Target, a bacterial thioredoxin-dependent peroxiredoxin: MSLHEKLSQLNAEIIAALPAESVTVMREQTQRLRESRIVASAPKTGDRLKDFHLPNHLGEMRSLAALRERGPVVVTFYRGGWCPYCNLELRAYQAVLPEIKTAGATLVAITPELPDASLTTSEKNELEFEILTDAHADYTRKLGLVFTLPEPLRPIYQGLGINLEEHNGEGQFDLPLAATFVVDIDGAIASAFVDADYTSRAEPTDVVEVLQSLVKQNA

Starting binder, a nanobody (VHH): QVQLVESGGGLVQAGDSLRLACAASGITLSRYTVGWFRQAPGKEREYIARIPAGSDETYYADSVKGRYTISRDNAKNTAYLQMNSLKPEDTANYYCAAFKLDRDGGVYEFKAYWGQGTQVTVSS

Modelled complex:
């Protein structure tokens, strides 16, 4: 079953279990985000992805420039371990990690979650790729990929038992869009996925196909 | 095995009352948010009521507010929906559901269980 199919099934179950008024607010806020043109301003195929210097969940610093020295880099942004869609996505990337490595690429995930939360996410999903902490979403904001959790969604999140400040820090309501970039060794984006819909994610097998195409071109 | 079994549906007259029950096995119902939903033929499923996990607070859709009451009997592992002043437009298949975001150290998994439904038909 593809990640898209798993996400669609999960979303159908969540929507069916929520009050209709909550679903309406969630849909309206996603639509407002689509209409804001945030996706139109996001990095695209052919752009150079800005460098980052971010700690992994073990406290070790990583940079995009250094990672590119070893091959292409898959950079995926996720909201947090509190997001069941994110956990499906991360496990789907883990399932194709051997194919990513065979293509000579490194996979990193970037999140605004504090390091303790990122370590828990890594351990509970049995991840073998690195998670980098983007404190306060500062790097993600420089890419134009940040939105602030709208006020109407905050009671809905609280009713679901999600305390975003517990995961991201006091006063922190900024979240990344769903976004995945394949960055070639020269720093150019070979493939970009950006979506305002938090239930939509890049298909990991499509990412592998892009990487395989790069191997062919660079041979 | 997790099961939710609805009962108490039937054919009634406008103005009558019915009490639906949702008996749970394989889970402790008090640890889940319990919801009642309904679906009339050709329509989307409609939320009607819920009682959150570990809480006595109750919430209702506007279409049933003041006429329906949700409750939970933890000793019997059963939820109830008391439906009063029934109208023909309340005719539907009624479902109970138990759901939660299951937390393990801040990693969340969504769990949802649904009953098979019980038919309520209100004649004028």
């Amino acid at each position: 079953m593809s990640l898209h199919e798993k996400l669609s099934q999960l979303n159908a179950e969540i929507i069916a279990a929520l009050p209709a008024e909550s679903v309406t607010v969630m849909r309206e806020q996603t639509q407002r985000l689509r209409e804001s043109r945030i996706v139109a301003s996001a990095p695209k195929t052919g752009d150079r992805l800005k460098d980052f210097h971010l700690p992994n969940h073990l406290g070790e610093m990583r940079s995009l420039a250094a990672l590119r020295e070893r091959g292409p880099v898959v950079v995926t942004f996720y909201r947090g371990g509190w997001c069941p869609y994110c956990n499906l996505e991360l496990r789907a990337y883990q399932a194709v990690l051997p194919e990513i490595k065979t293509a000579g690429a490194t996979l990193v995930a970037i999140t605004p979650e504090l390091p303790d939360a990122s370590l828990t996410t890594s351990e509970k999903n049995e991840l073998e790729f690195e998670i980098l902490t983007d404190a306060h979403a500062d790097y993600t904001r420089k890419l134009g990929l940040v939105f602030t959790l709208p006020e109407p969604l905050r009671p809905i999140y609280q009713g679901l038992g999600i305390n975003l400040e517990e995961h991201n820090g006091e006063g922190q309501f900024d979240l990344p869009l769903a976004a995945t970039f394949v960055v070639d060794i020269d720093g150019a984006i070979a493939s970009a996925f950006v979506d305002a819909d938090y239930t939509s994610r890049a298909e990991p097998t499509d990412v592998v196909e892009v990487l395989q195409s790069l191997v062919k071109q660079n041979a | 095995q997790v099961q939710l079994v609805e009962s108490g549906g039937g054919l009634v007259q406008a103005g009558d009352s019915l009490r639906l029950a949702c008996a749970a096995s394989g889970i402790t119902l008090s640890r889940y948010t319990v919801g009642w939903f309904r679906q009339a033929p050709g329509k989307e499923r409609e939320y009607i009521a819920r009682i959150p996990a570990g809480s006595d607070e109750t919430y209702y859709a506007d279409s049933v507010k003041g006429r329906y009451t949700i409750s939970r009997d933890n000793a019997k592992n059963t939820a109830y929906l008391q439906m009063n002043s029934l109208k023909p437009e309340d005719t539907a298949n009624y479902y109970c559901a138990a759901f939660k975001l299951d937390r393990d150290g801040g990693v969340y998994e969504f769990k949802a269980y649904w009953g098979q439904g019980t038919q309520v038909t209100v004649s004028s």

The site includes a helix carrying target L10, E13, I14, A16 and A17 and the loop after it, a largely nonpolar patch around W82, P84, L160 and I162, and the charged residues R91, D116, K124 and E166. At the start, the binder's CDR3 covers most of this ground, while its framework and CDR2 meet target A16, A17 and P19. Residues are numbered sequentially along each chain, not by an antibody scheme. All structures and outcomes here are computed, and none comes from an assay.

If the binder undergoes D104N, G106H and Y108F, its complex with the target is predicted to form less readily. N104 lacks the charge that pairs D104 with target K124, H106 adds bulk near target W82, and F108 lacks the hydroxyl that Y108 can offer the backbone of target G161. No reliable pose emerges to separate these effects.

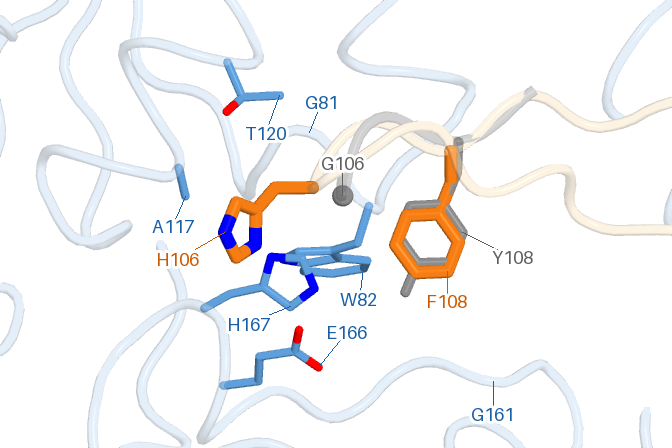
Y108F and G106H near target G81, W82, G161 and H167, with old side chains gray, new ones orange and target residues blue. Throughout, dashed lines are the polar contacts of just the one model drawn; the discussion ignores those that don't recur across predictions.

F99Y, D104G and G105D together are predicted to be strongly unfavorable for binding. Binder F99, which rests on target A17, gains a hydroxyl, and the acid that pairs with target K124 moves one position along. Trading glycines may also reshape the loop, but the variant cannot be placed with confidence.

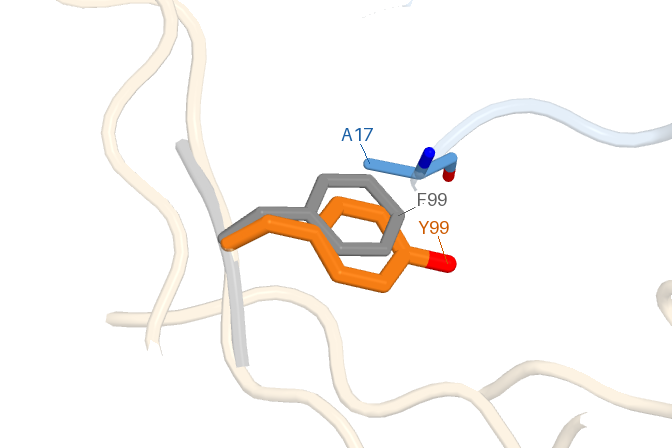
F99Y beside target A17, with the variant laid onto the earlier design's pose.

With L101F, G105D and Y108F, predicted binding worsens. Binder L101 lies against target P84, L160 and I162, where a rigid ring may fit poorly, and D105 adds charge near target T120. The pose is uncertain, so no single replacement can be blamed.

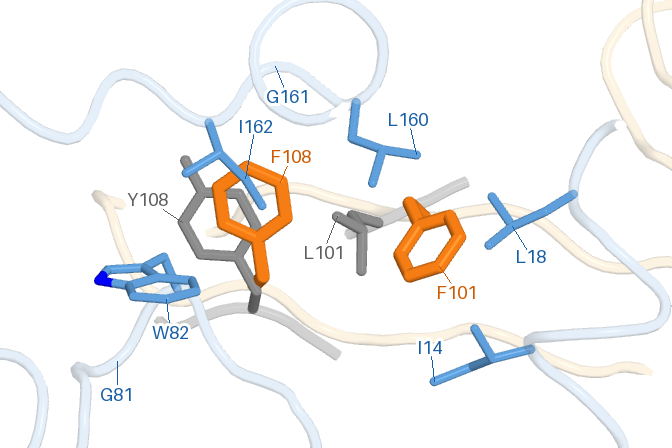
Y108F and L101F among target I14, W82, L160 and I162.

If the starting binder undergoes L101A alone, the complex is expected to form far less readily. No dependable pose remains. Alanine is probably too short to reach target P84, L160 and I162, which suggests that this nonpolar patch needs filling.

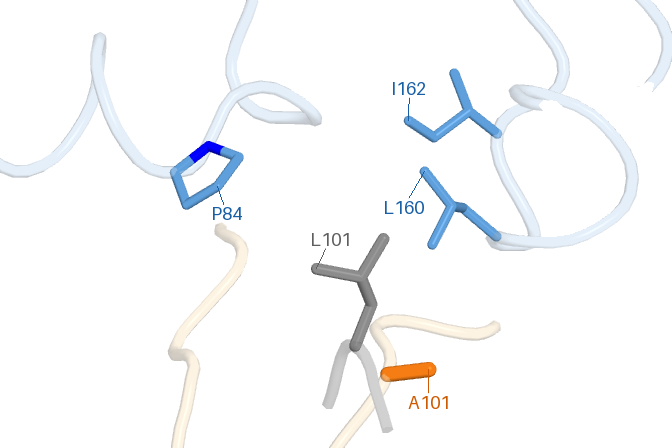
L101A facing target P84, L160 and I162.

Y32A, P52Y and G106K are favorable for predicted binding, and all three carry forward. Where binder P52 has no lasting contact, Y52 lies across target A17, L18 and P19. Where G106 only grazes the surface, K106 forms a salt bridge with target D116, packs against A117, E166 and H167, and hydrogen bonds to the E166 backbone. Lysine suits this acidic corner, offering a long stem and a positive tip.

Binder position 32 has no stable contact either way. Nearby, binder T33 and Y47 gain hydrogen bonds to the backbone of target A17 and A16, while F37 leaves target A16 and R50 leaves target P19. The gain belongs to the three replacements jointly.

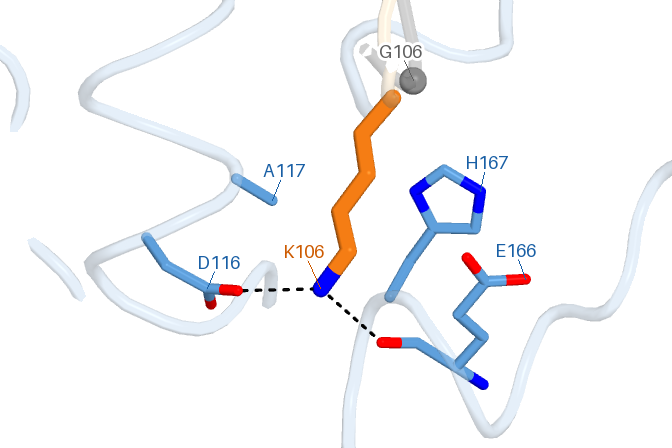
G106K beside target D116, A117, E166 and H167.

Next comes A112T, and modelled binding improves, making this the best design so far. Binder A112 makes no consistent contact, whereas T112 hydrogen bonds to target E13. A small hydroxyl donor suits an exposed carboxylate, and this bond is the likely source of the gain.

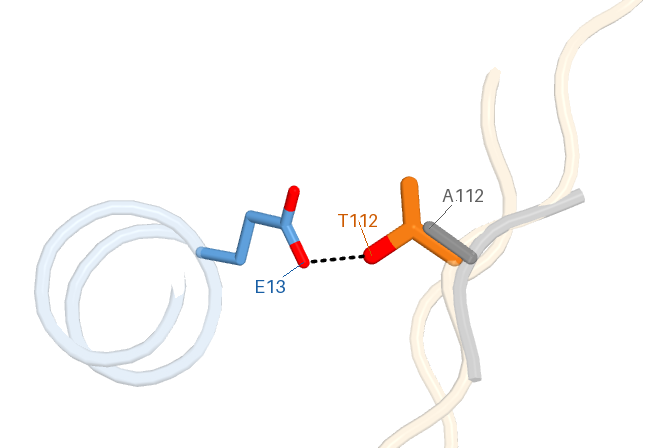
A112T next to target E13.

If that design undergoes L101I, Y108W and T112A, the complex is predicted to form much less readily. The return to alanine removes the donor for target E13. Isoleucine changes the branching beside target L160 and I162, and tryptophan may crowd the space Y108 occupies between target W82, I162 and H167. Without a trustworthy pose, these remain possibilities.

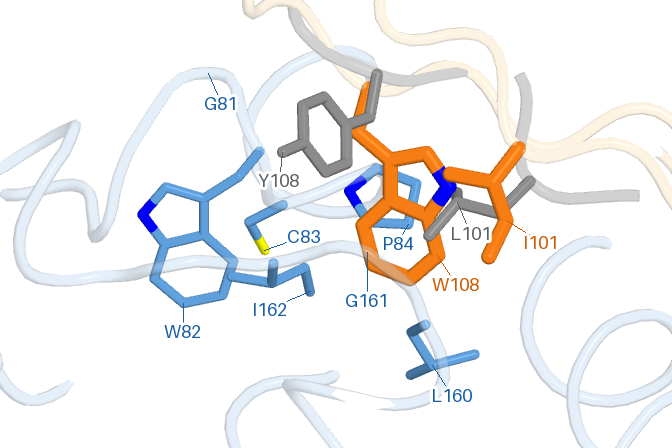
Y108W and L101I near target W82, P84, L160 and I162.

E57R is computed to be roughly neutral for binding and is not kept. Binder E57 only brushes target P19, while R57 packs against it and forms a salt bridge with target E21. The contacts alone do not explain the flat result, though an exposed charge pair may gain little over being surrounded by water.

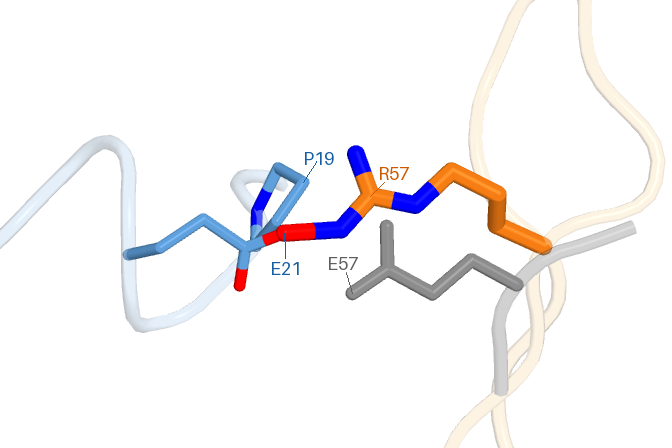
E57R beside target P19 and E21.

Under R103G, K106R and F110H, predicted binding worsens sharply. Glycine gives up binder R103's salt bridge with target E166, and arginine keeps the charge facing target D116 but changes its shape. Histidine puts a polar ring where F110 meets target L10, I14 and P84. The model settles on no pose, leaving each one's share unknown.

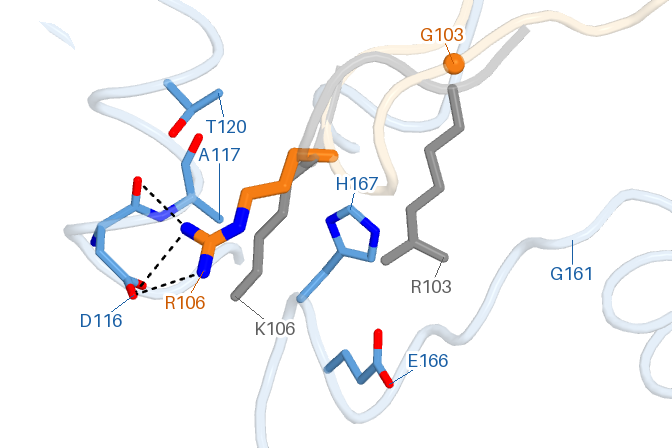
K106R and R103G near target D116, A117, E166 and H167.

If the binder takes on Y52L, F99V and Y108H, the complex is expected to form far less readily. Each replacement shrinks an aromatic side chain that lies on the target: Y52 on A17 through P19, F99 on A16 and A17, and Y108 on W82, I162 and H167. Lost packing is a plausible cause, though no clear pose supports a closer reading.

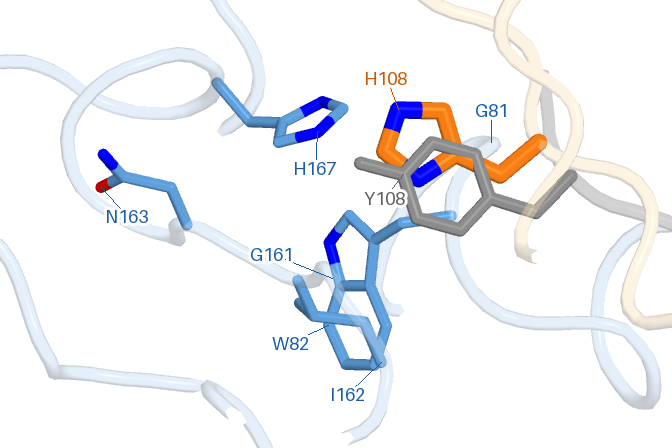
Y108H among target G81, W82, I162 and H167.

Y52S alone is strongly unfavorable for predicted binding. Tyrosine spans target A17, L18 and P19, but serine only skims P19. Binder R50 picks up target A17, while F99 loses target A16. Serine keeps a hydroxyl, so the ring's reach and breadth are probably what matter here.

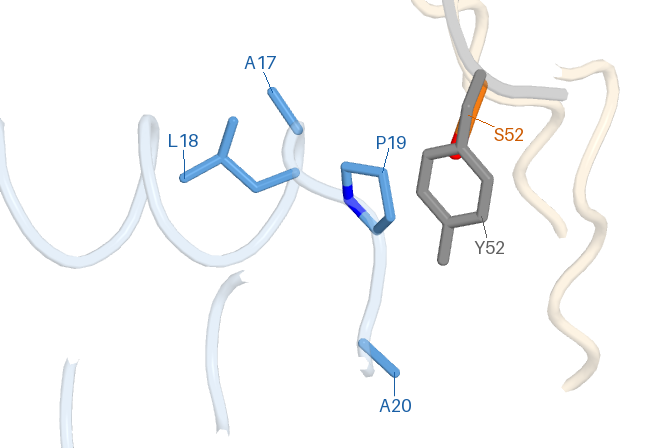
Y52S beside target A17, L18, P19 and A20.

With F99A, L101M and Y108F, computed binding improves, and all three enter the best design so far. Binder M101 keeps target L160 and exchanges I162 for P84, a fit its flexible, nonpolar chain may allow. F108 gives up Y108's hydrogen bonds to target G161 and H167, but packs on W82, G161 and I162 and keeps its backbone bonds to G81 and N87.

Binder A99 largely withdraws from target A16 and A17, and Y47 loses its hydrogen bond to the target A16 backbone. With so many contacts lost, the improvement has no obvious explanation. Y108F also appears in two weaker designs above, so it cannot be judged apart from its companions.

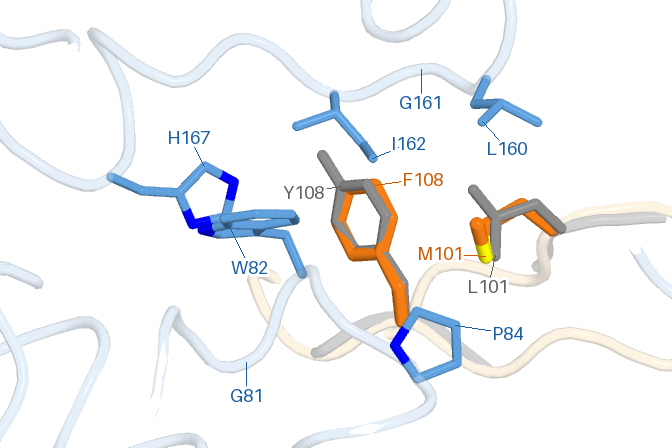
Y108F and L101M among target W82, P84, L160, G161 and I162.

If this binder undergoes E57Y, F108K and F110M, the complex is predicted to form much less readily. Tyrosine adds bulk where E57 now rests on target P19. Lysine brings charge to the nonpolar surface of target W82 and I162, and methionine removes the ring against target L10 and I14. Losing both CDR3 rings could be costly, but the pose is too uncertain to tell.

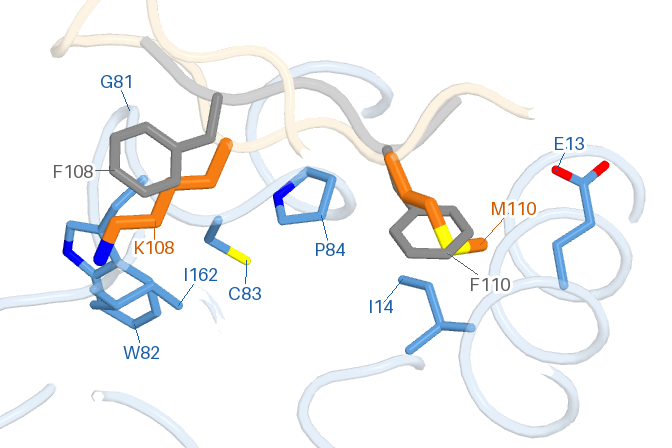
F108K and F110M near target I14, W82, P84 and I162, with the variant laid onto the earlier design's pose.

Y52Q is predicted to be unfavorable for binding. Glutamine still reaches target P19 and hydrogen bonds to the A17 backbone, but no longer packs on A17 or L18. Binder Y47 regains its bond to target A16, while E57 leaves target P19. As with serine, a polar side chain seems a poor substitute for the broad ring.

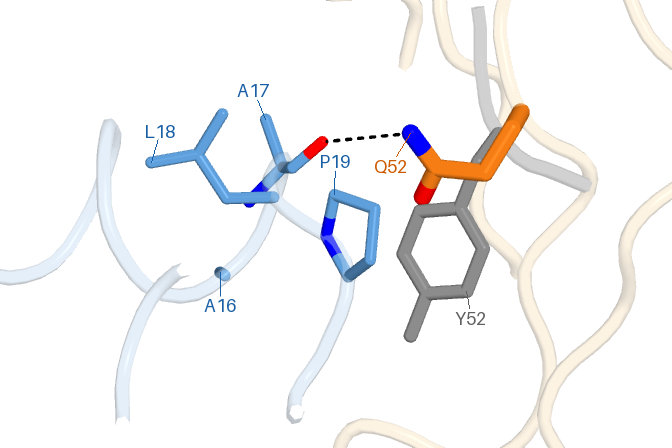
Y52Q beside target A16, A17, L18 and P19.

With F110E, modelled binding worsens greatly. Binder F110 nestles among target L10, E13, I14 and A17, and the variant has no convincing pose. Glutamate probably fails both by putting charge on a nonpolar surface and by repelling target E13.

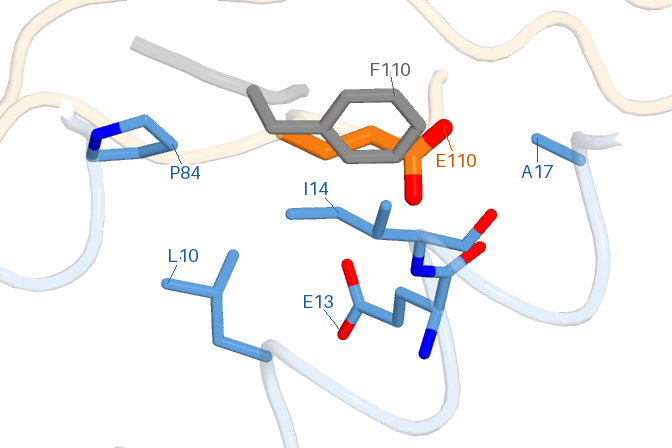
F110E near target L10, E13, I14 and A17, with the variant laid onto the earlier design's pose.

The best design overall carries Y32A, P52Y, F99A, L101M, G106K, Y108F and A112T. It is predicted to bind far better than the start, with a confidently modelled interface.

Final binder: QVQLVESGGGLVQAGDSLRLACAASGITLSRATVGWFRQAPGKEREYIARIYAGSDETYYADSVKGRYTISRDNAKNTAYLQMNSLKPEDTANYYCAAAKMDRDGKVFEFKTYWGQGTQVTVSS

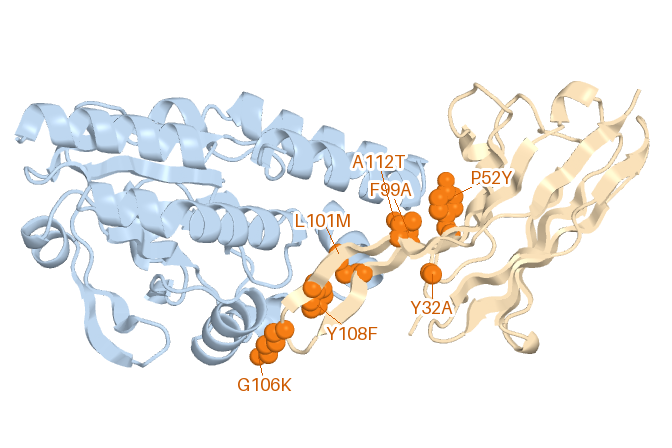
The whole final complex, with the target pale blue, the binder pale orange and side chains that differ from the start as orange spheres.

For this target, the predictions favor nonpolar packing surrounded by matched polar groups. Single replacements give the clearest guidance: binder position 52 wants a broad ring across target A17 to P19, position 101 a sizeable nonpolar chain such as leucine or methionine against target P84 and L160, and position 110 a phenylalanine against target L10 and I14. Threonine at 112 is favored as a donor to target E13.

Support is less direct for the rest. The favored designs keep phenylalanine or tyrosine at binder 108, with its backbone bonded to target G81 and N87, and binder V107 against target T120 and K124. The best also pairs binder R103, D104, K106 and E109 with target E166, K124, D116 and R91, respectively. Binder 99 can be small, at least alongside M101 and F108.

The predictions argue against shrinking binder 101 to alanine, exchanging the ring at 52 for a smaller polar side chain, or placing an acid at 110. They show no clear benefit from a salt bridge between binder 57 and target E21.